The target is a dynamin-type G domain-containing protein from Polarella glacialis.

Target sequence: MTLHYIKDPRTIILAVLPANQDMSVSDSLQLARQVDPQGIRTIGVITKIDIMDAGTDAQRMLRGEDVPLRLGYVGVKMRSQQDIMDSKPVVDALKDERQYFESHRLYSKLPPGLVGTYVLIDKLTHVLFKHIRRFLPEIKKEINERRRSVQDRLEELGSRETRRLGDQKTRRLEKTRRLGD

Starting binder sequence: MRRVNFYIVSIDSDDPDELPREIAEELQSSESLPGFGVDIRRVRREDNDVDEVIIEFTFDVDDE

Computed backbone of the complex, before any changes:
Amino acid sequence: MTLHYIKDPRTIILAVLPANQDMSVSDSLQLARQVDPQGIRTIGVITKIDIMDAGTDAQRMLRGEDVPLRLGYVGVKMRSQQDIMDSKPVVDALKDERQYFESHRLYSKLPPGLVGTYVLIDKLTHVLFKHIRRFLPEIKKEINERRRSVQDRLEELGSRETRRLGDQKTRRLEKTRRLGD
Amino acid sequence: MRRVNFYIVSIDSDDPDELPREIAEELQSSESLPGFGVDIRRVRREDNDVDEVIIEFTFDVDDE
């Protein structure tokens, strides 16, 4: 199995690690850093914040003070195994998460954008759009180059022999532009 | 029009599926991403004991 998906510079990486793990030995961060050494397309996701040992907290991890990432870190509180077995609705779990962070002595004082599943999703949405816009010209260039290569081969074959062009598939694209507001 | 793929890949050694599933559901229902196809696949890496969960986005790109 190759690193096919995460080696692609268009791929956004979520490096997930539990809050009680030493970041220096995180397999997810090590793998992400191998293919994204500048941290420009990696978001750190810190889980299990609610089960950290007494007297410890995730503030240094959330601020990226140990392992910097350009896109930063987001801490989340997922449903417990018991919540999942009890079929706790996701909506209720998100409510509990928000309450956990807003009522927490330390995490309630963090700058915005560092905790919460909806914060993570909002961040991913913006990063995804920015990523798509950055690479869209390159993608269109690749499509046009492939089309041109096929066209060149058809012209070479046509110039050497009498060939019935009616047997070739002809692709005609209707101009349609759809952009979301 | 051409269909293109973009990926969000979650690398997790512990509970690989729940977070990516929540993300994919919220992104698929987002009004700012209409017409995106969203799919989830799990891939286990052989050289590391780390699971990759792939969120694939497909959308059409106008030719110009």

Nothing here rests on measurement; every structure and every effect on binding is a prediction.

The first mutant combines Arg2Val and Asp62Ser, which basically leave predicted binding as it was. Near the binder's N-terminus, Arg2 lies against target Ile143 but close to the like charge of Arg147. Valine removes that charge and meets target Ile139 as the pose shifts, while position 62 only grazes target Lys140 either way. The starting design remains the template, meaning the best design so far, on which each mutant is built.

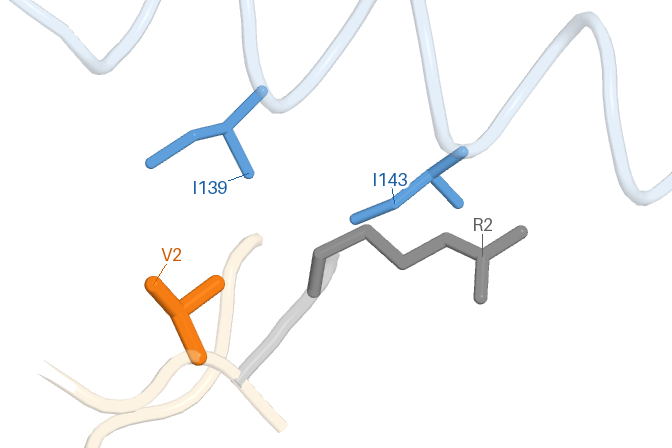
Arg2Val near target Ile139 and Ile143, with the old binder laid onto the new pose, the old side chain gray, the new one orange and target residues blue. These views use one predicted model apiece and draw its polar contacts as dashes; the text follows the consensus of the predictions, so the two can differ.

Carrying Val50Leu, the binder is predicted to bind better than the template. In this loop, valine reaches only target Asp27, whereas leucine also reaches Ser28 and Leu31. The extra carbon probably lets it cover more of that helix. This mutant becomes the template.

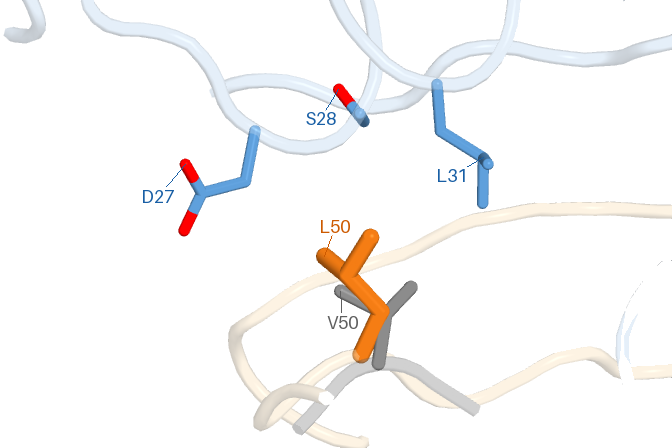
Val50Leu with target Asp27, Ser28 and Leu31.

With Arg45Phe included, the binder is expected to underperform the template. The loop arginine hydrogen-bonds to target Thr2, including its backbone, and rests against Leu31. Phenylalanine cannot donate those bonds and only brushes Thr2, which likely explains the loss. Arg45 stays.

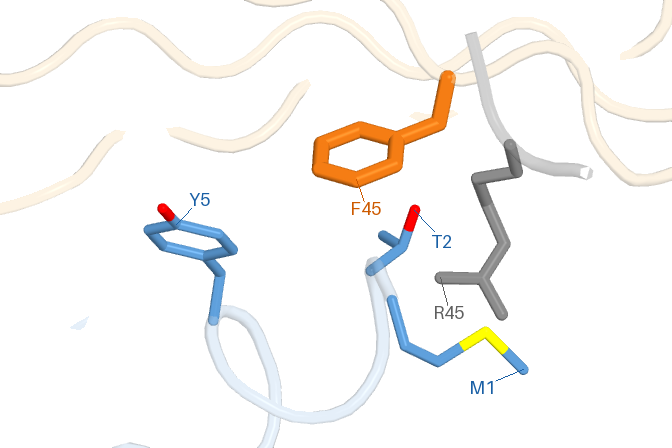
Arg45Phe near target Met1, Thr2 and Tyr5, with the old binder laid onto the new pose.

What Glu52Leu does, basically, is leave modelled binding unchanged. Both side chains, on the binder's third strand, merely skim target Thr2, Ile6 and Leu31. A hydrophobic group apparently gains little so far from its neighbors, and the template stands.

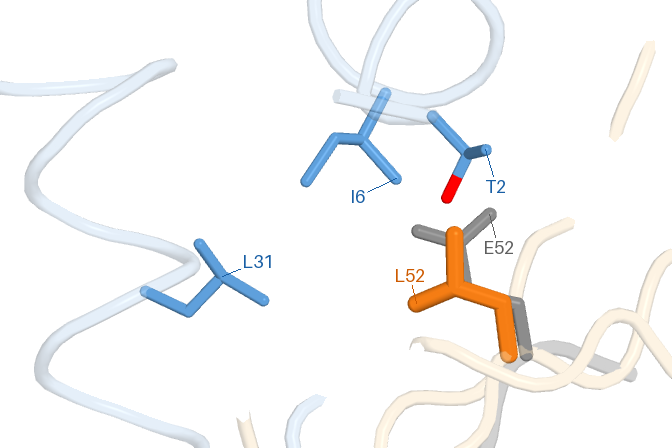
Glu52Leu with target Thr2, Ile6 and Leu31.

Carrying Ile8Trp, the binder fares far worse in the prediction. Ile8 belongs to the binder's first strand, which pairs with a target strand, and it nestles against target Ile12, Leu14 and Leu124. The mutant yields no reliable pose, so crowding by the bulky indole is only an inference. Ile8 is kept.

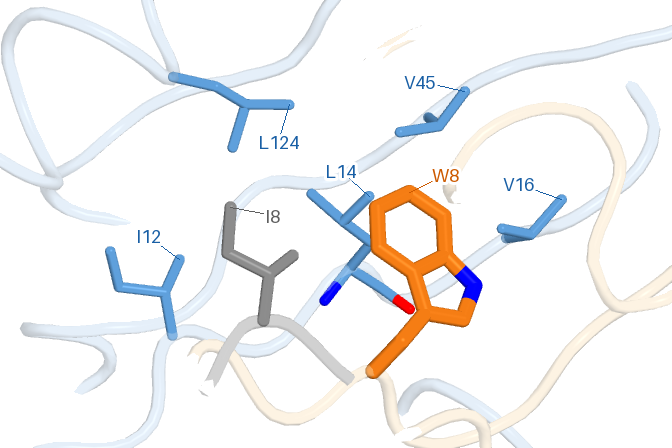
Ile8Trp laid onto the earlier design's pose, among target Ile12, Leu14, Val16, Val45 and Leu124.

As long as Phe6Tyr, Glu18Ser and Asp47Met are included, predicted binding falls far below the template's. On the first strand, tyrosine retains target Arg10, Ile132 and Phe135 but loses His131 and Ile139. In the binder's helix, serine gives up the salt bridge and backbone hydrogen bond that Glu18 makes with target Arg79. Loop position 47 hardly meets the target in either form. Both the added hydroxyl among hydrophobic residues and the lost charge pair could hurt, and the mutant is dropped.

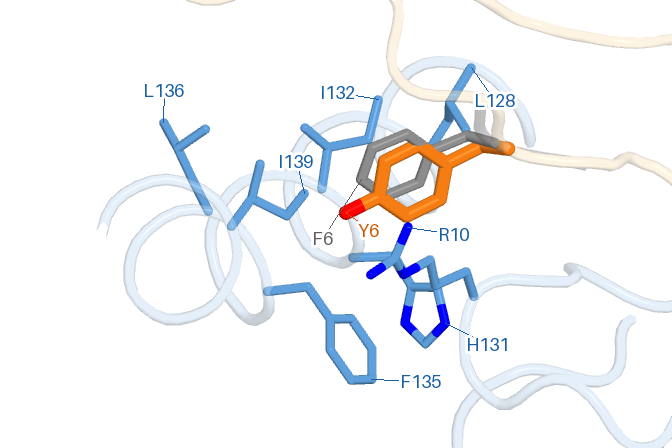
Phe6Tyr with target Arg10, His131, Ile132, Phe135 and Ile139.

Together, Glu18Tyr and Leu27Asp sharply reduce predicted binding. Both lie in the binder's helix, and no dependable pose emerges. Tyrosine cannot form the salt bridge to target Arg79, and aspartate puts a charge where leucine lightly touches target Ile121 and Thr125. Either could be responsible, and neither is retained.

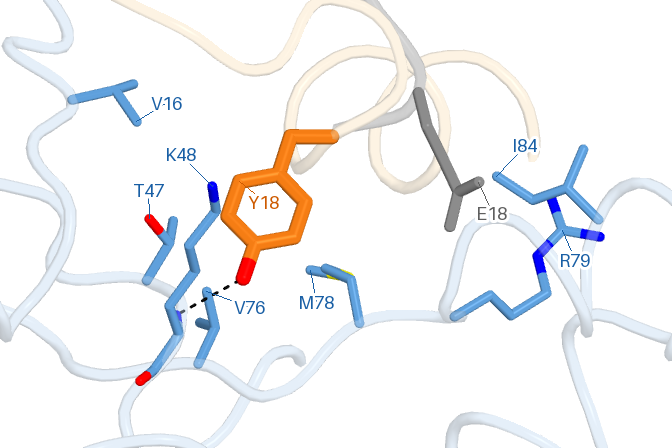
Glu18Tyr near target Lys48, Met78, Arg79 and Ile84.

Carrying Arg2Pro, Tyr7Trp and Ser32Leu, the binder is computed to bind better than the template. Proline keeps the contact with target Ile143 without a positive charge. On the first strand, tryptophan preserves the backbone bond to target Ile12 and the contacts with Tyr5 and Thr11, and its larger ring extends to Asp8 and Arg10. Loop residue Leu32 settles against target Thr125 and His126, where serine made only glancing contact with the helix. Broader packing plausibly helps, though the credit cannot be divided. All three enter the template.

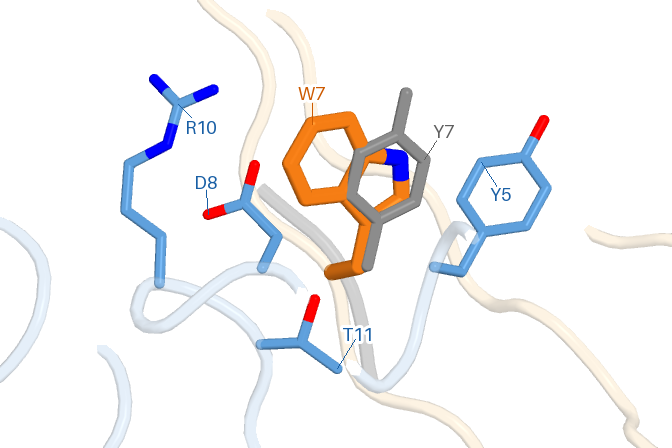
Tyr7Trp with target Tyr5, Asp8, Arg10 and Thr11.

With Phe6Ile, Phe57Trp and Glu64Gln included, the binder is expected to trail the template badly. The pose shifts, and Ile6 meets target Leu14, Leu124 and Leu128 instead of the patch around Ile132 and Phe135. On the third strand, residue 57 moves from target Leu128 to Ile132, while the terminal residue loses its faint contact with Asn144. Reshaping both phenylalanines may disturb how the binder seats, and the mutant is set aside.

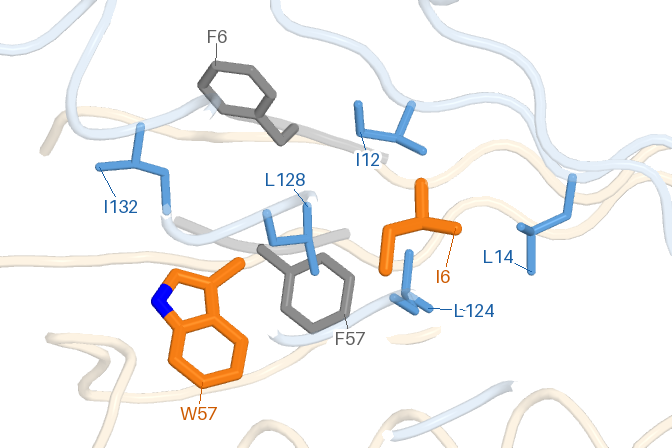
Phe6Ile and Phe57Trp near target Leu14, Leu124, Leu128 and Ile132, with the old binder laid onto the new pose.

What Asp12Ser and Glu18Asp do, basically, is boost predicted binding. At the end of the first strand, serine lies against target Val16 as aspartate did, but without a charge beside that hydrophobic side chain. The shorter Asp18 keeps the salt bridge to target Arg79 and the contact with Met78, though it loses the backbone hydrogen bond. The contacts alone do not clearly explain the gain. Both substitutions join the template.

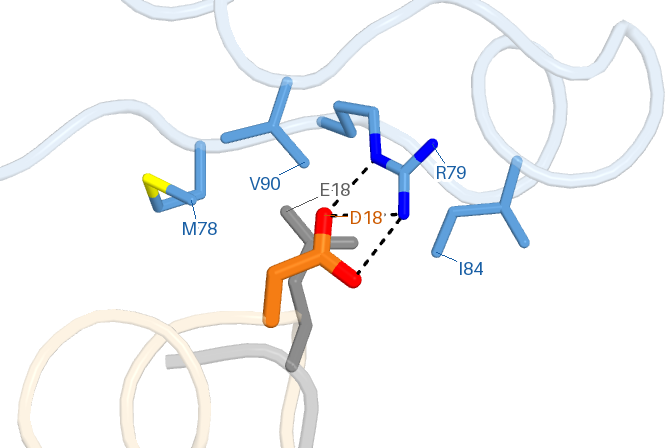
Glu18Asp with target Met78, Arg79, Ile84 and Val90.

Carrying Glu46Tyr, the binder is predicted to bind like the template. Neither side chain at this loop position holds any lasting contact with the target, so the ring presumably has nothing to grip. Glu46 stays.

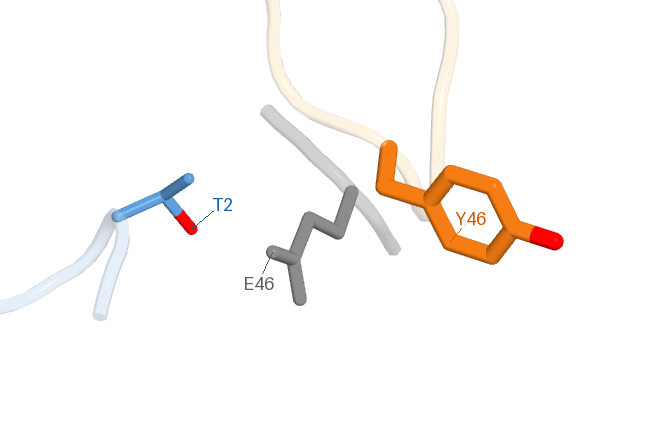
Glu46Tyr near target Thr2.

As long as Ile11Val and Glu52Leu are included, the binder should underperform the template, by prediction. On the first strand, valine keeps the backbone bonds to target Leu14 and Val16 and the contact with Ser28, but no longer reaches Ile6, Ile13 or Leu31. Leu52 again makes little contact. Since Glu52Leu alone was neutral in an earlier template, the shortened residue 11 is the likelier cause. The pair is discarded.

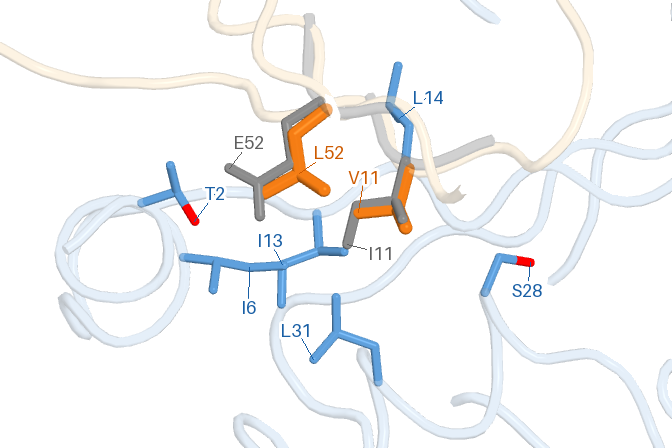
Ile11Val and Glu52Leu with target Thr2, Ile6, Ile13, Leu14, Ser28 and Leu31.

The effect of Arg3Ser is to reduce modelled binding. Neither residue, at the start of the first strand, steadily touches the target. Contacts rearrange elsewhere, with binder Leu33 leaving target Leu128, for example, but nothing local explains the result. Arg3 is kept.

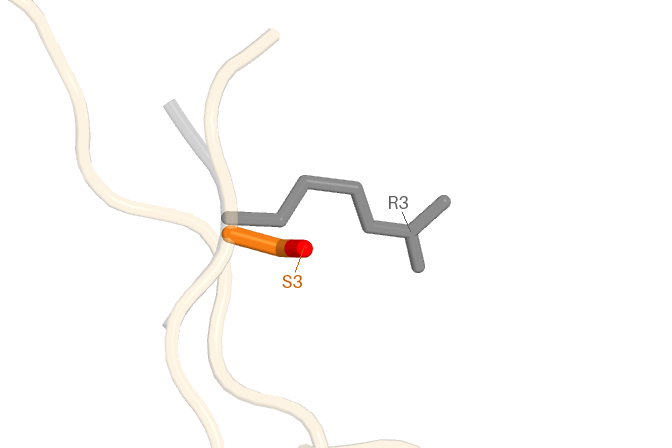
Arg3Ser, with no target residue close enough to be drawn.

Carrying Trp7Met and Pro34Ile, the binder is computed to bind far worse than the template. Methionine keeps target Tyr5 and the backbone bond to Ile12 but gives up Asp8, Arg10 and Thr11. Loop residue Pro34 rests on target Ile132 and Leu179, and isoleucine holds neither. Losing the broad ring, the proline's rigidity or both could account for this. The template is unchanged.

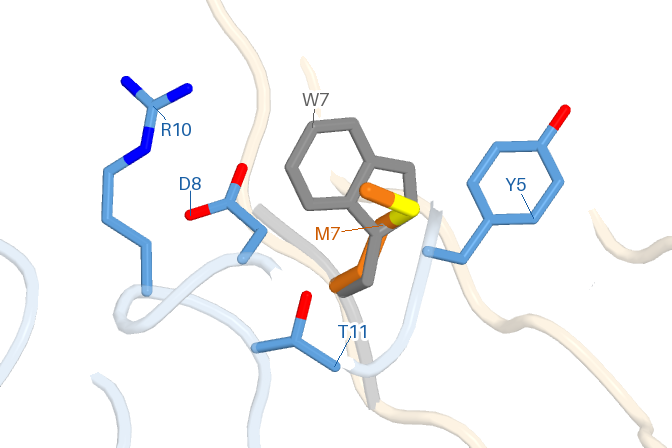
Trp7Met with target Tyr5, Asp8, Arg10 and Thr11.

With Glu22Lys and Asp63Glu included, the binder is expected to fall behind the template. In the binder's helix, lysine leans on target Tyr118, which glutamate only grazed. In the tail, Glu63 keeps the salt bridge to target Arg147 and adds packing there. These local changes do not explain the decline, although binder Phe6 and Phe36 lose target Leu128 and Ile132, respectively. Neither substitution is kept.

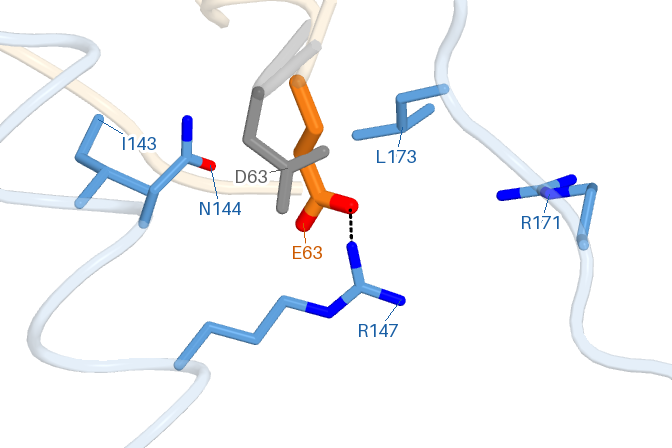
Asp63Glu with target Ile143, Asn144, Arg147 and Arg171.

What Ile8Leu and Glu56Asp do, basically, is lower predicted binding. Leucine retains target Ile12 and Leu14 and adds Leu124, while Asp56, on the third strand, loses a slight contact with target Tyr5. Isoleucine's branching may suit the paired strand better, but this mutant cannot separate the two effects. It is not carried forward.

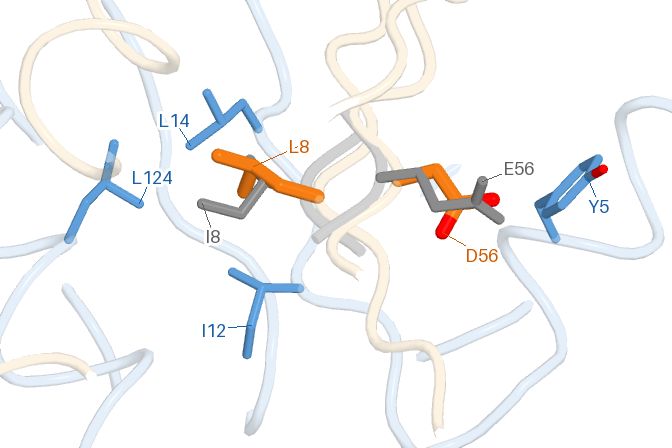
Ile8Leu and Glu56Asp with target Tyr5, Ile12, Leu14 and Leu124.

Carrying Asp18Val, Leu27Lys and Ile54Val, the binder is predicted to bind worse than the template. Val18 touches target Met78 and Ile84 but cannot pair with Arg79, which binder Glu22 takes up instead. Lys27 trades hydrophobic contact with target Leu124 for a hydrogen bond and packing at Thr125. Val54, on the third strand, still meets target Tyr5. The changes at 18 and 27 are the likelier culprits, and the template stands.

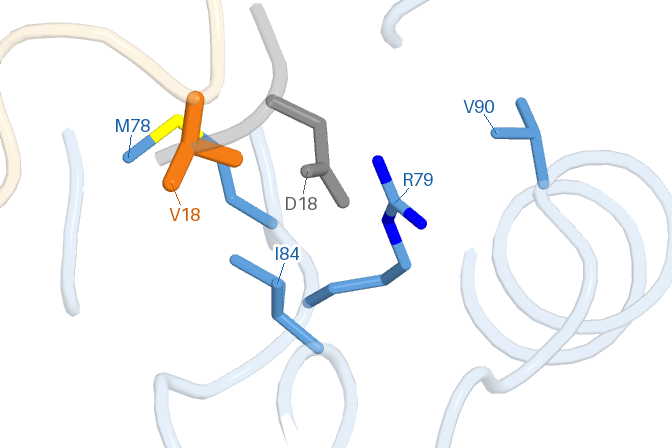
Asp18Val with target Met78, Arg79, Ile84 and Val90.

As long as Asp18Glu is the only substitution, the binder is expected to track the template closely. Glutamate keeps the salt bridge to target Arg79 and regains the backbone hydrogen bond, while binder Asp14 loses its salt bridge to target Lys48. Either acid seems to serve, which suggests that Asp12Ser supplied the earlier gain. Asp18 stays.

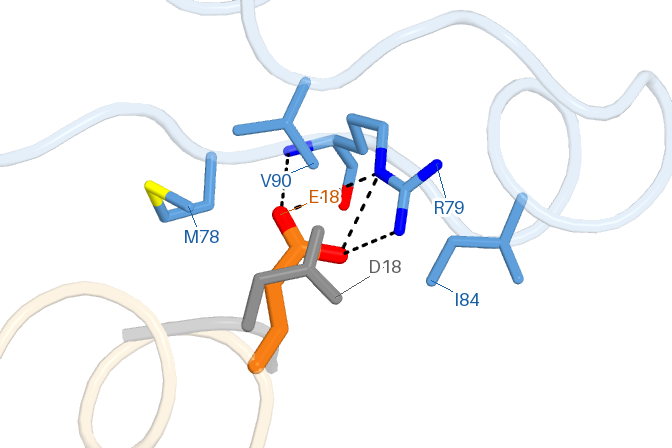
Asp18Glu with target Met78, Arg79, Ile84 and Val90.

The best design overall carries Arg2Pro, Tyr7Trp, Asp12Ser, Glu18Asp, Ser32Leu and Val50Leu. It is predicted to bind far better than the starting design, with a confidently modelled interface.

Final binder sequence: MPRVNFWIVSISSDDPDDLPREIAEELQSSELLPGFGVDIRRVRREDNDLDEVIIEFTFDVDDE

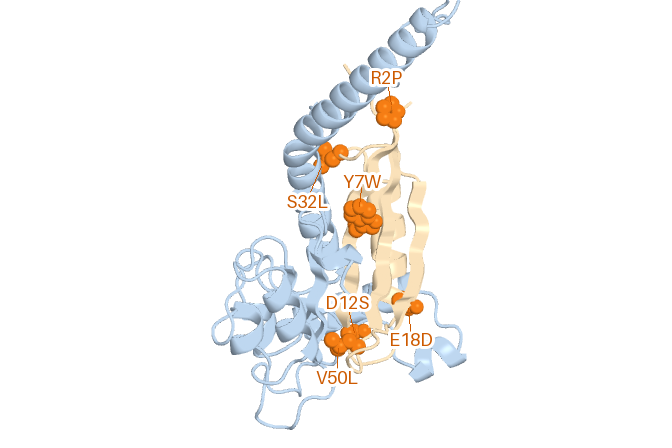
The final complex, with the target pale blue, the binder pale orange and side chains that differ from the start as orange spheres.

For this target, the predictions favor a binder strand whose backbone pairs with target Ile12, Leu14 and Val16, with closely fitted side chains along it. That means phenylalanine at binder position 6 against target Ile132 and Phe135, a broad aromatic at 7 over Tyr5 to Thr11, isoleucine at 8 and 11, and probably a small neutral residue at 12. Around this strand, they favor leucine at binder position 50 against target Leu31, and nonpolar residues at 27, 32, 34 and 57 along the target helix from Leu124 to Ile132. The favored polar partners are an acid at binder position 18 for target Arg79 and arginine at 45 near target Thr2.

The predictions argue against tryptophan at binder position 8, phenylalanine at 45 and serine at 3. Less certainly, because these came in combinations, they argue against replacing binder Phe6 or Pro34, shrinking 7 or 11, removing the acid at 18 or placing a charge at 27. Extra hydrophobic surface at 46 or 52, which scarcely reach the target, brings no predicted benefit.